The target is a thiol-disulfide isomerase/thioredoxin.

Target sequence: MKKLFTLVFIFLIFTSAISQNKFGNPEVDPIQIQKTYEQWSVYNKKIMLSRDFIALDASSKEISKEIFLNQLANGSFIPIQLKSEANIFVYKLFAIQPKTDSSIKATINQIGFDAYKNYKMEGTAFPKFSFKDLSGNLVTNESMKGKIIVIKCWYIHCTPCIREFPQVNKLVEEYKDRKDILFISLAEDSPEQLKTFLARKPLSYVVIPDMKEYMNEALQLNSFPTHFILNKEGMIAKVLPNFESLEMALEKESKL

Starting nanobody (numbered sequentially, not by an antibody scheme): EVQLQASGGGLVQAGGSLRLSCAASRSDNGIRIMGWYRQAPGKQRELVASISSDGRTLYPDSVKGRFAISRDNAENTVYLQMNSLKPEDTAVYYCNTIDSDGDMFWGQGTQVTVSS

Predicted starting complex, target first:
């Protein structure tokens, strides 16, 4: 009896070790990218914390995404993407090296905190919403139910928000036959400012004006652009910082 | 492009205080982080303090407890209150911003001199 139990225990340990071996090497040298802020900045632009990923601590132990993002926000780590099978994304925590530019830590702490805040919104109900678009049509939580809602938060002087317009307009056209998908933008600016601006820079989204207080207080936004995807039940499925993340997340949500 | 205008440097005796300020133009890409760096003769530029748009701060141990960074988001202005100044704090102080793309922009330096 004791010998058979020992053999089963050894077999379980052996199978666990095999399953932990599926992750590749870092896609970039973690030491090299920390040598200057400029090298860090190039890599930093490629970090996509809003996607679904397998999260590893510095010892290659799998941890929750919540713990991973908290370590970025409050710790001394950078996230390094590991090589992996197609459509599987893996990030591992790597220690910030001694005597590096302290702006690296400041930047990743901010990015980690923003990603953590956005992640904590996932699975929660979209805050109470009852506002008119530029045409006077009322949009409410109830009128949004039964549809996938794609939301862009922006303001007229936000250059990265405006830079996305060609891409998000193309996204609206791509999904034009999907009557269960609605594209709404929340804009800080007044109806008069928006009508003048949009005549020159058209946006294919429904436009809700005067949203500064709602975005600051109800959504607690401090970074723009910010995108939301709501599921058909009115729950936040994703909170996303850019078009690339939005396009990937919408494709996934649209197939559910 | 962000343009930065710093003020408030000068000469002060050890144990004294100075307040630096730096106003930034509104960035086309949004300002995520504002900060202060310093560079003493013959040394590399080093972070002194940073502050995010939501008020989170970061300080190296050399200034923690003596320096305080604050930010006025409405005016895109960052402040550095420097207390209990030491001769080792003598440097050119630079303000900077980091935008939503992670790009840094620098202001002109302001000299801080702490006499013994």
């Amino acid at each position: 009896m004791k010998k058979l139990f020992t053999l089963v225990f050894i077999f379980l340990i052996f199978t666990s070790a095999i399953s932990q071996n599926k992750f590749g090497n870092p896609e970039v040298d973690p030491i090299q990218i920390q040598k200057t802020y400029e090298q860090w900045s190039v890599y930093n632009k490629k970090i996509m914390l809003s996607r679904d990923f397998i999260a590893l601590d510095a010892s290659s132990k799998e941890i929750s995404k919540e713990i991973f993002l908290n370590q970025l926000a409050n710790g001394s780590f950078i996230p390094i993407q590991l090589k992996s099978e197609a459509n599987i994304f893996v990030y591992k925590l790597f220690a910030i090296q001694p005597k590096t530019d302290s702006s690296i830590k400041a930047t990743i702490n901010q990015i980690g905190f923003d990603a953590y805040k956005n992640y904590k919104m996932e699975g929660t109900a979209f805050p109470k919403f009852s506002f008119k678009d530029l045409s006077g049509n009322l949009v409410t939580n109830e009128s949004m139910k039964g549809k996938i809602i794609v939301i862009k938060c922006w303001y007229i002087h936000c250059t990265p928000c405006i830079r996305e317009f060609p891409q998000v307009n193309k996204l609206v056209e791509e999904y034009k036959d999907r009557k269960d998908i609605l594209f709404i933008s929340l804009a800080e600016d007044s109806p008069e400012q928006l009508k003048t601006f949009l005549a020159r820079k058209p946006l294919s989204y429904v436009v809700i004006p005067d949203m500064k207080e709602y975005m600051n207080e109800a959504l607690q936004l401090n970074s723009f652009p910010t995108h939301f995807i709501l599921n058909k039940e009115g729950m936040i499925a994703k909170v996303l910082p850019n078009f690339e993340s939005l396009e990937m997340a919408l494709e996934k949500e649209s197939k559910l | 492009e962000v343009q930065l205008q710093a003020s408030g440097g000068g000469l002060v005796q050890a144990g004294g205080s100075l307040r630096l300020s730096c106003a930034a133009s509104r960035s086309d890409n949004g300002i995520r982080i504002m900060g202060w760096y310093r560079q003493a003769p013959g040394k590399q530029r080093e972070l002194v303090a940073s502050i995010s748009s939501d008020g989170r701060t970061l300080y190296p141990d050399s200034v923690k407890g003596r320096f305080a960074i604050s930010r006025d988001n409405a005016e895109n202005t960052v402040y550095l209150q420097m207390n209990s100044l030491k001769p080792e704090d003598t440097a050119v102080y630079y303000c900077n911003t980091i935008d939503s793309d992670g790009d840094m922009f620098w202001g002109q330096g302001t000299q801080v001199t702490v006499s013994s």

None of these binders has been made or tested, so every structure and binding effect below is a computed prediction.

## Design 1: S52P and I98L

Q: What would you expect if S52P and I98L were applied to the starting nanobody, our first working design?

A: Weaker binding is expected. In CDR2, S52 hydrogen-bonds to and packs against the target's Q110, while I98 in CDR3 grazes the target's Y37, S103 and T107. The mutant has no reliable modelled pose. Proline removes a hydroxyl and constrains the backbone, and leucine moves a branch point, so either could disturb the fit. Neither is kept.

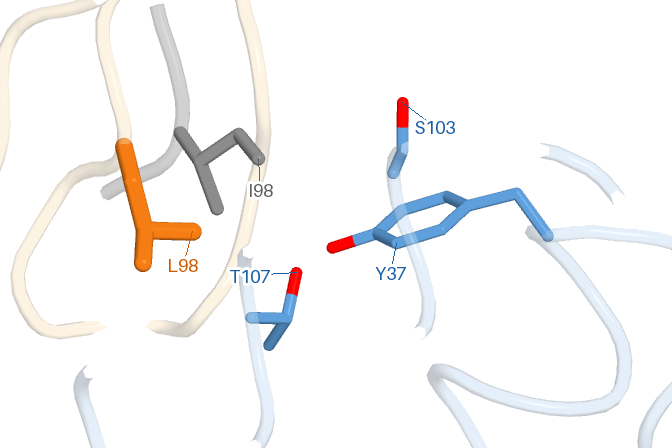
I98L beside the target's Y37, S103 and T107, with the old side chain in gray, the new one in orange and target residues in blue. Each close-up shows one of several predicted models, with close polar atoms joined by dashes; the text goes by what most predictions agree on, which may be fewer bonds.

## Design 2: I33S and D101S

Q: Would the I33S and D101S variant be expected to bind less well than the working design?

A: Yes, weaker binding is predicted. I33 in CDR1 rests against the target's Q110, and the binder's D101 in CDR3 forms a salt bridge with the target's R163. Serine offers neither the nonpolar bulk of the first nor the charge of the second, and the complex can no longer be placed with confidence. Which loss matters more is unclear, and both mutations are dropped.

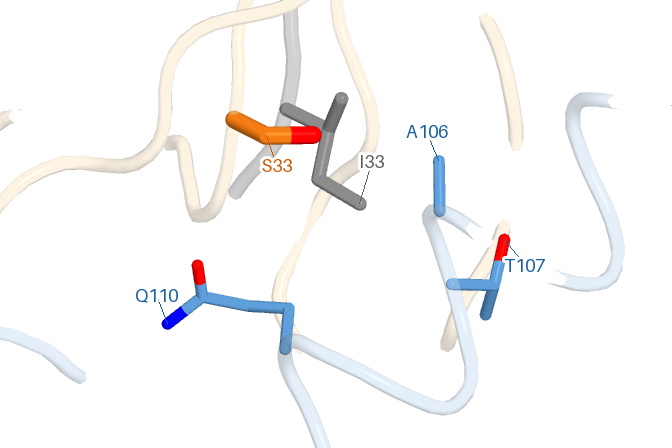
I33S near the target's A106, T107 and Q110.

## Design 3: R32L

Q: Can you tell me whether R32L damages the interface?

A: No, binding is predicted to hold. R32 in CDR1 forms a salt bridge with the target's D114, whereas leucine only brushes that residue. The charge pair apparently adds little, perhaps because water competes well for both partners. With no gain, the working design keeps R32.

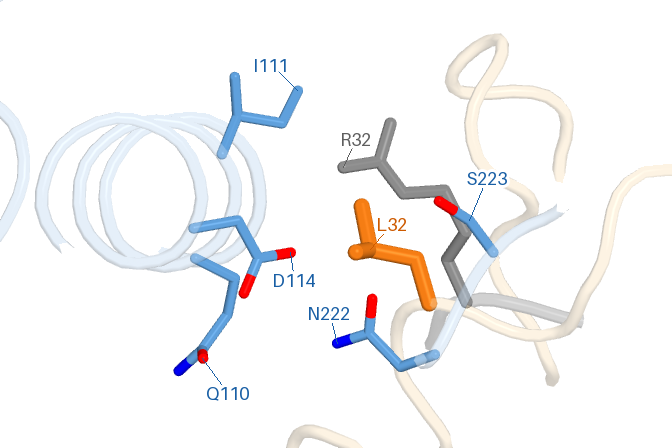
R32L with the target's Q110, I111 and D114.

## Design 4: R56W and M104F

Q: What is your best estimate: do R56W and M104F strengthen, weaken or preserve predicted binding?

A: They weaken it, by this prediction. R56 in CDR2 hydrogen-bonds to the target's N74 and the backbone of A73, and lies against F113. M104 in CDR3 packs on the target's Y37. Both flexible side chains become rigid rings, and no dependable pose emerges. Crowding or the loss of arginine's hydrogen bonds could be responsible. The pair is set aside.

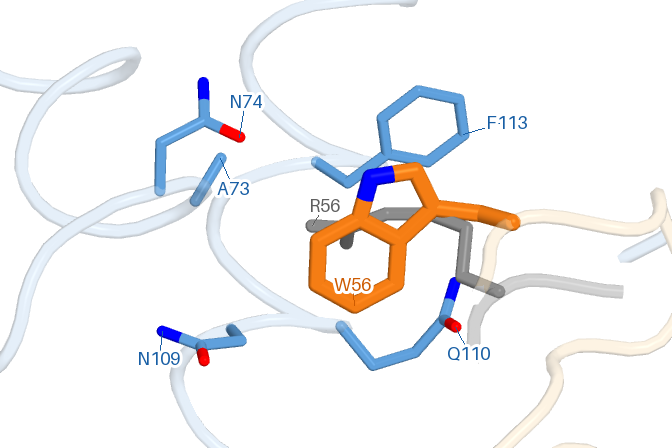
R56W among the target's A73, N74, N109, Q110 and F113.

## Design 5: D54N

Q: True or false: compared with the working design, D54N changes predicted binding very little.

A: True, as modelled. D54 in CDR2 packs on the target's F113 but sits close to the like charge of D114. Asparagine removes that repulsion, yet makes only glancing contact with the target's Q110 and F113. The two effects may cancel, or both may be small. D54 stays.

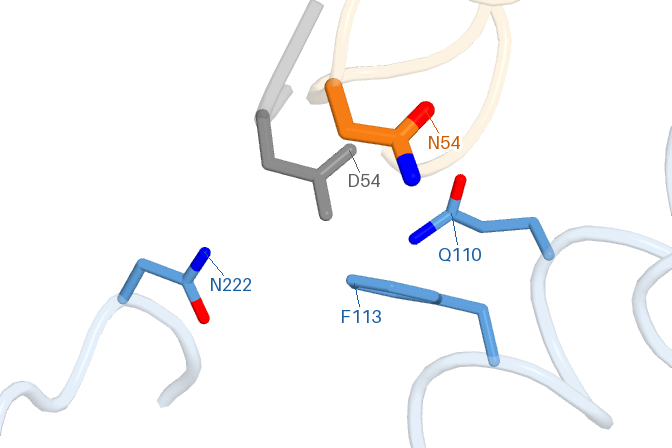
D54N near the target's Q110, F113 and N222.

## Design 6: R32Y

Q: What would you expect from putting R32Y into the binder?

A: Expect roughly unchanged binding. Tyrosine replaces the salt bridge to the target's D114 with a hydrogen bond, and packs against Q110, I111 and D114. Elsewhere, the binder's D28 loses its backbone-to-backbone hydrogen bond with the target's T159, and the binder's L58 comes away from K105 and A106. Since arginine, leucine and tyrosine fare alike, position 32 appears tolerant. The mutation is not adopted.

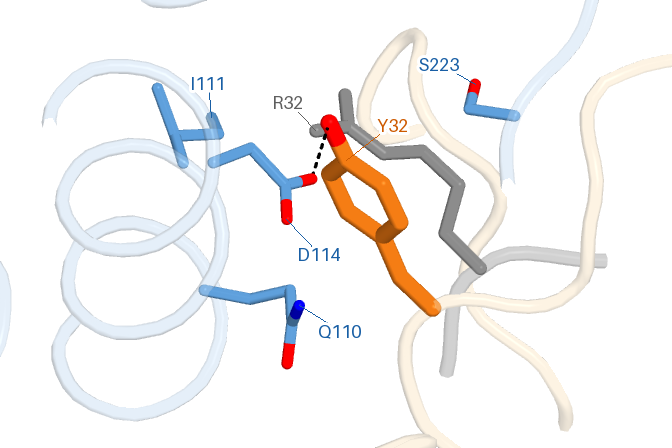
R32Y beside the target's Q110, I111 and D114.

## Design 7: I31Y

Q: Is the I31Y variant predicted to bind less well than the working design?

A: No, better binding is predicted. Neither isoleucine nor tyrosine at this CDR1 position holds a steady contact with the target in these models. The binder's I33 gains packing on the target's T107, while the binder's D28 gives up its backbone-to-backbone bond with T159. These shifts do not clearly explain the gain, but it belongs to I31Y alone, which enters the working design.

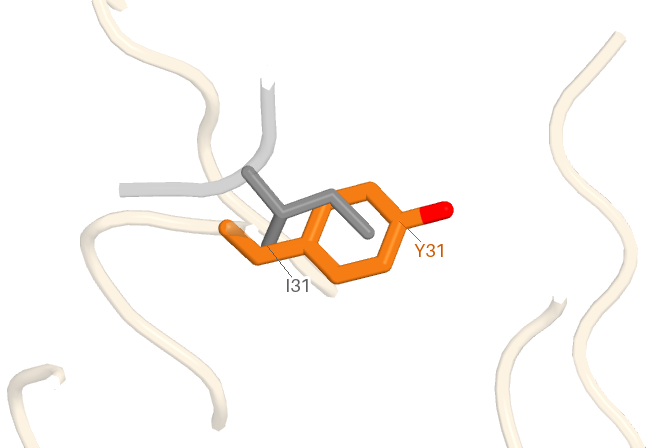
I31Y, with no target residue close enough to be drawn.

## Design 8: I98L, S100M and D101L

Q: Could you tell me whether I98L, S100M and D101L together harm the interface?

A: Yes, predicted binding suffers badly. All three lie in CDR3. I98 lightly touches the target's Y37, S103 and T107, S100 skims P160 and F224, and D101 pairs with R163. The mutations remove that charge pair and make the loop greasier and bulkier, and the binder finds no convincing pose. Blame cannot be assigned to any one of them, and none is retained.

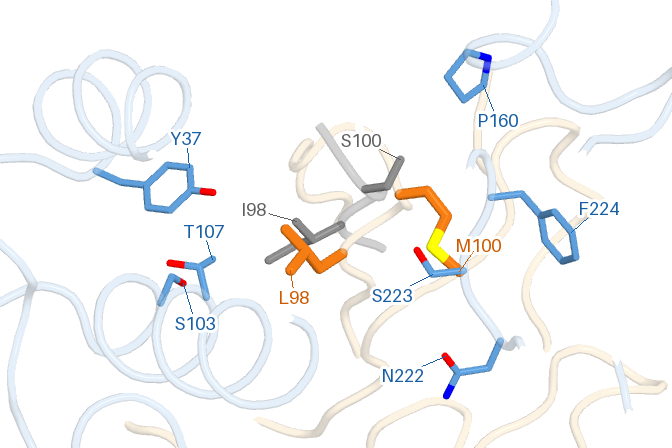
I98L and S100M with the target's Y37, S103, T107, P160 and F224.

## Design 9: L58S and I98R

Q: By your best estimate, do L58S and I98R strengthen, weaken or preserve modelled binding?

A: They weaken it greatly, by this prediction. L58 in CDR2 packs against K105 and A106 on a target helix, a contact serine is probably too small to maintain. Arginine at 98 brings a long, charged side chain to where isoleucine just reaches the target's Y37, S103 and T107. The modelled pose becomes unreliable, and either change could be the cause. Both are discarded.

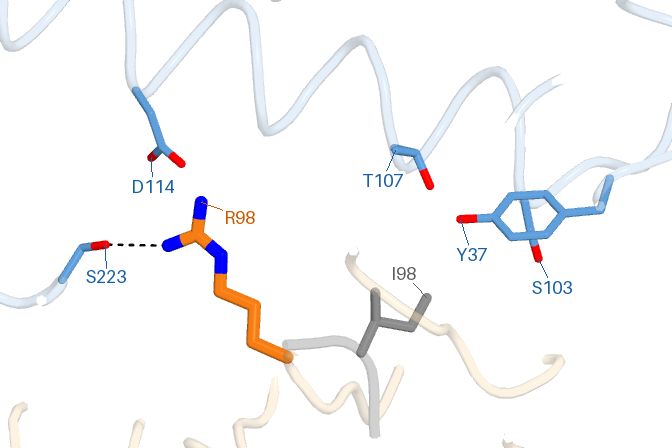
I98R near the target's Y37, S103 and T107.

## Design 10: G30Y, D101W and G102L

Q: True or false: G30Y, D101W and G102L together change computed binding very little.

A: False; predicted binding improves. In CDR3, L102 keeps glycine's backbone hydrogen bond to the target's Y37 and adds packing on S41, K45 and I111, plausibly filling space that glycine leaves empty. W101 gives up the salt bridge with the target's R163, but lies against P160 and R163 and makes a backbone hydrogen bond to K45. In CDR1, G30 grazes the target's Y155, and Y30 reaches Y155 and N222 only lightly.

The binder's R56 also gains a hydrogen bond to the target's N109, while its D28, I33 and D54 lose packing on T159, A106 and F113, respectively. The three mutations share the credit and all go into the working design.

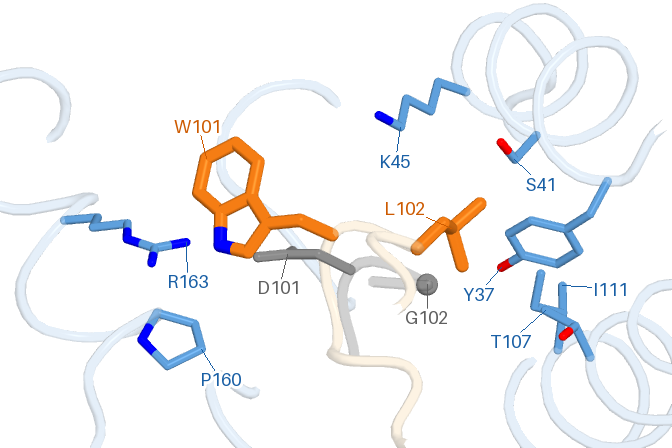
G102L and D101W among the target's Y37, S41, K45, I111, P160 and R163.

## Design 11: I33L and W101D

Q: What would you expect if I33L and W101D were applied next?

A: Expect stronger binding. In CDR1, I33 packs on the target's T107 and Q110, whereas leucine settles on A106 and T107 of the same helix. Aspartate at 101 trades tryptophan's packing for the restored salt bridge with R163, keeping the backbone hydrogen bond to K45. The binder's L102 now also reaches the target's W40.

Tryptophan is evidently not needed for the previous gain, though this pair cannot show whether aspartate alone is better. Both mutations carry forward.

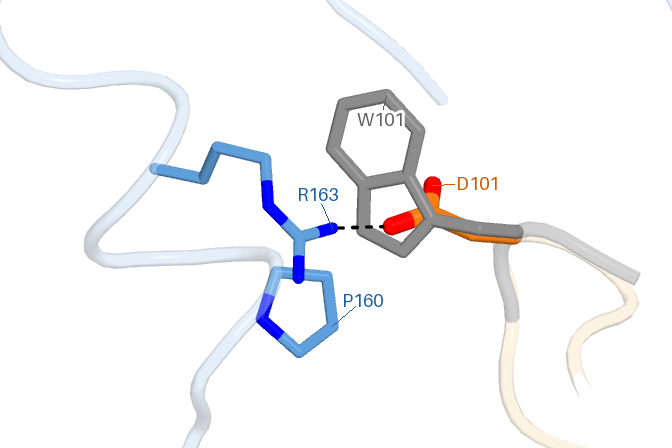
W101D beside the target's P160 and R163.

## Design 12: N29F and M104L

Q: Would the N29F and M104L variant be expected to bind less well than the working design?

A: No, better binding is expected. In CDR3, M104 packs on the target's Y37, and leucine covers both Y37 and S103, suggesting that a compact nonpolar side chain suits this spot. In CDR1, N29 brushes the target's Y155 and H157, while phenylalanine makes no lasting contact.

Its neighbours do gain: the binder's D28 packs on and hydrogen-bonds to the target's Y155, and the binder's Y31 hydrogen-bonds to N216. Meanwhile, the binder's L33 leaves A106 and T107, and its L58 leaves A106. F29 may help by reshaping CDR1, but its effect is not separated from that of L104. Both join the working design.

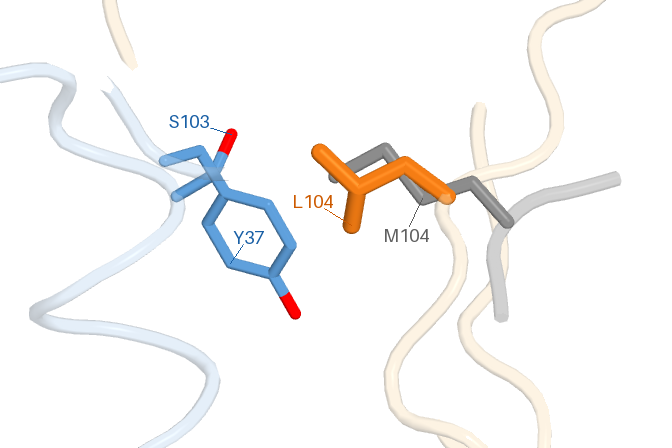
M104L against the target's Y37 and S103.

## Design 13: Y31I and L58Y

Q: Can you say whether Y31I and L58Y damage the interface?

A: Yes, binding is predicted to suffer severely. In the working design, the ring of the binder's Y31 now packs on the target's Y155, N222 and F224, and the residue hydrogen-bonds to E188, K212 and N216. Isoleucine holds none of these contacts. In CDR2, L58 packs on the target's K105 and N109, but tyrosine retains only K105.

The pose shifts. The binder's D54 regains packing on F113, while its D28, Y30 and L47 lose hydrogen bonds to the target's Y155, E188 and S102, respectively. Design 7 points to Y31I as a likely cause, though L58Y may contribute. Neither is kept.

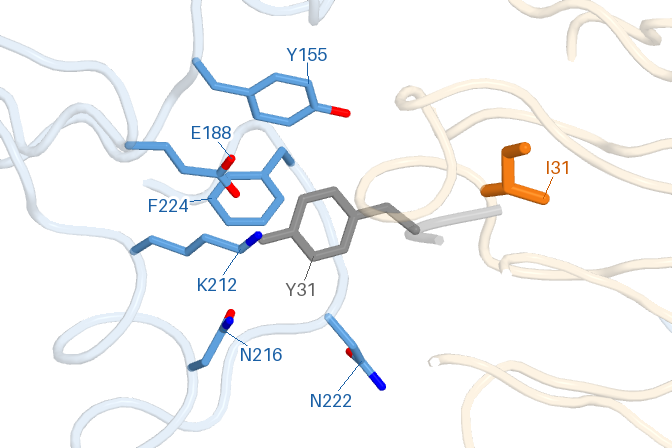
Y31I with the target's Y155, E188, K212, N216, N222 and F224.

## Design 14: S27Q and Y31L

Q: What is your estimate for S27Q and Y31L: is predicted binding strengthened, weakened or preserved?

A: Weakened, by this prediction. In CDR1, S27 only skims the target's H157, and glutamine finds no steady partner. Leucine at 31 still packs on the target's Y155 and F224, but loses contact with N222 and the hydrogen bonds to E188, K212 and N216. This suggests that nonpolar packing replaces only part of what tyrosine supplies, although S27Q is not ruled out. The working design is unchanged.

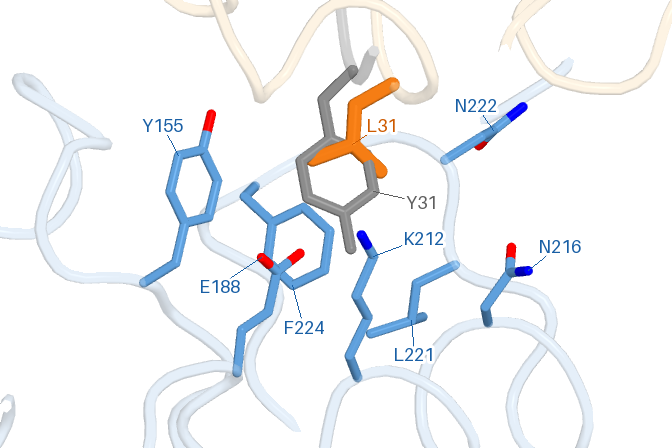
Y31L with the target's Y155, E188, K212, N216, N222 and F224.

## What the predictions favor

Design 12 is the best overall, with a confidently modelled interface and far better predicted binding than the start. It carries N29F, G30Y, I31Y, I33L, G102L and M104L.

Final sequence: EVQLQASGGGLVQAGGSLRLSCAASRSDFYYRLMGWYRQAPGKQRELVASISSDGRTLYPDSVKGRFAISRDNAENTVYLQMNSLKPEDTAVYYCNTIDSDLDLFWGQGTQVTVSS

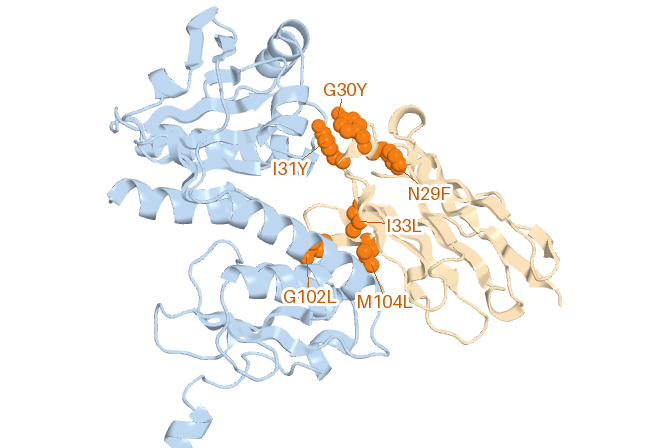
The whole final complex, with the target in pale blue, the binder in pale orange and the side chains that differ from the start as orange spheres.

The predictions most clearly favor tyrosine at binder position 31, where a ring and a hydroxyl suit a site that is both aromatic (Y155, F224) and polar (E188, K212, N216). Around it, the binder's D28 and Y30 hydrogen-bond to the target's Y155 and E188, and its S53 and D54 to N222.

In CDR3, the favored pattern is leucine at 102 and 104, packing around the target's Y37, S41, K45, I111 and S103, with aspartate at 101 facing R163. These choices come from combined mutations, so their separate worth is less certain.

Along the target helix from S102 to F113, the models favor aliphatic side chains at binder positions 33, 58 and 98, with R56 hydrogen-bonding to Q110 and packing on F113. The binder's framework residues Y37 and L47 hydrogen-bond to the target's S103 and S102.

The substitutions tried at 32 and 54 bring no predicted gain. Aliphatic replacements for Y31 are best avoided. Caution also applies to proline at 52, serine at 33 or 101, leucine at 101, aromatic rings at 56, 58 or 104, serine at 58, methionine at 100 and replacements for I98, each seen only alongside other mutations in designs predicted to bind less well.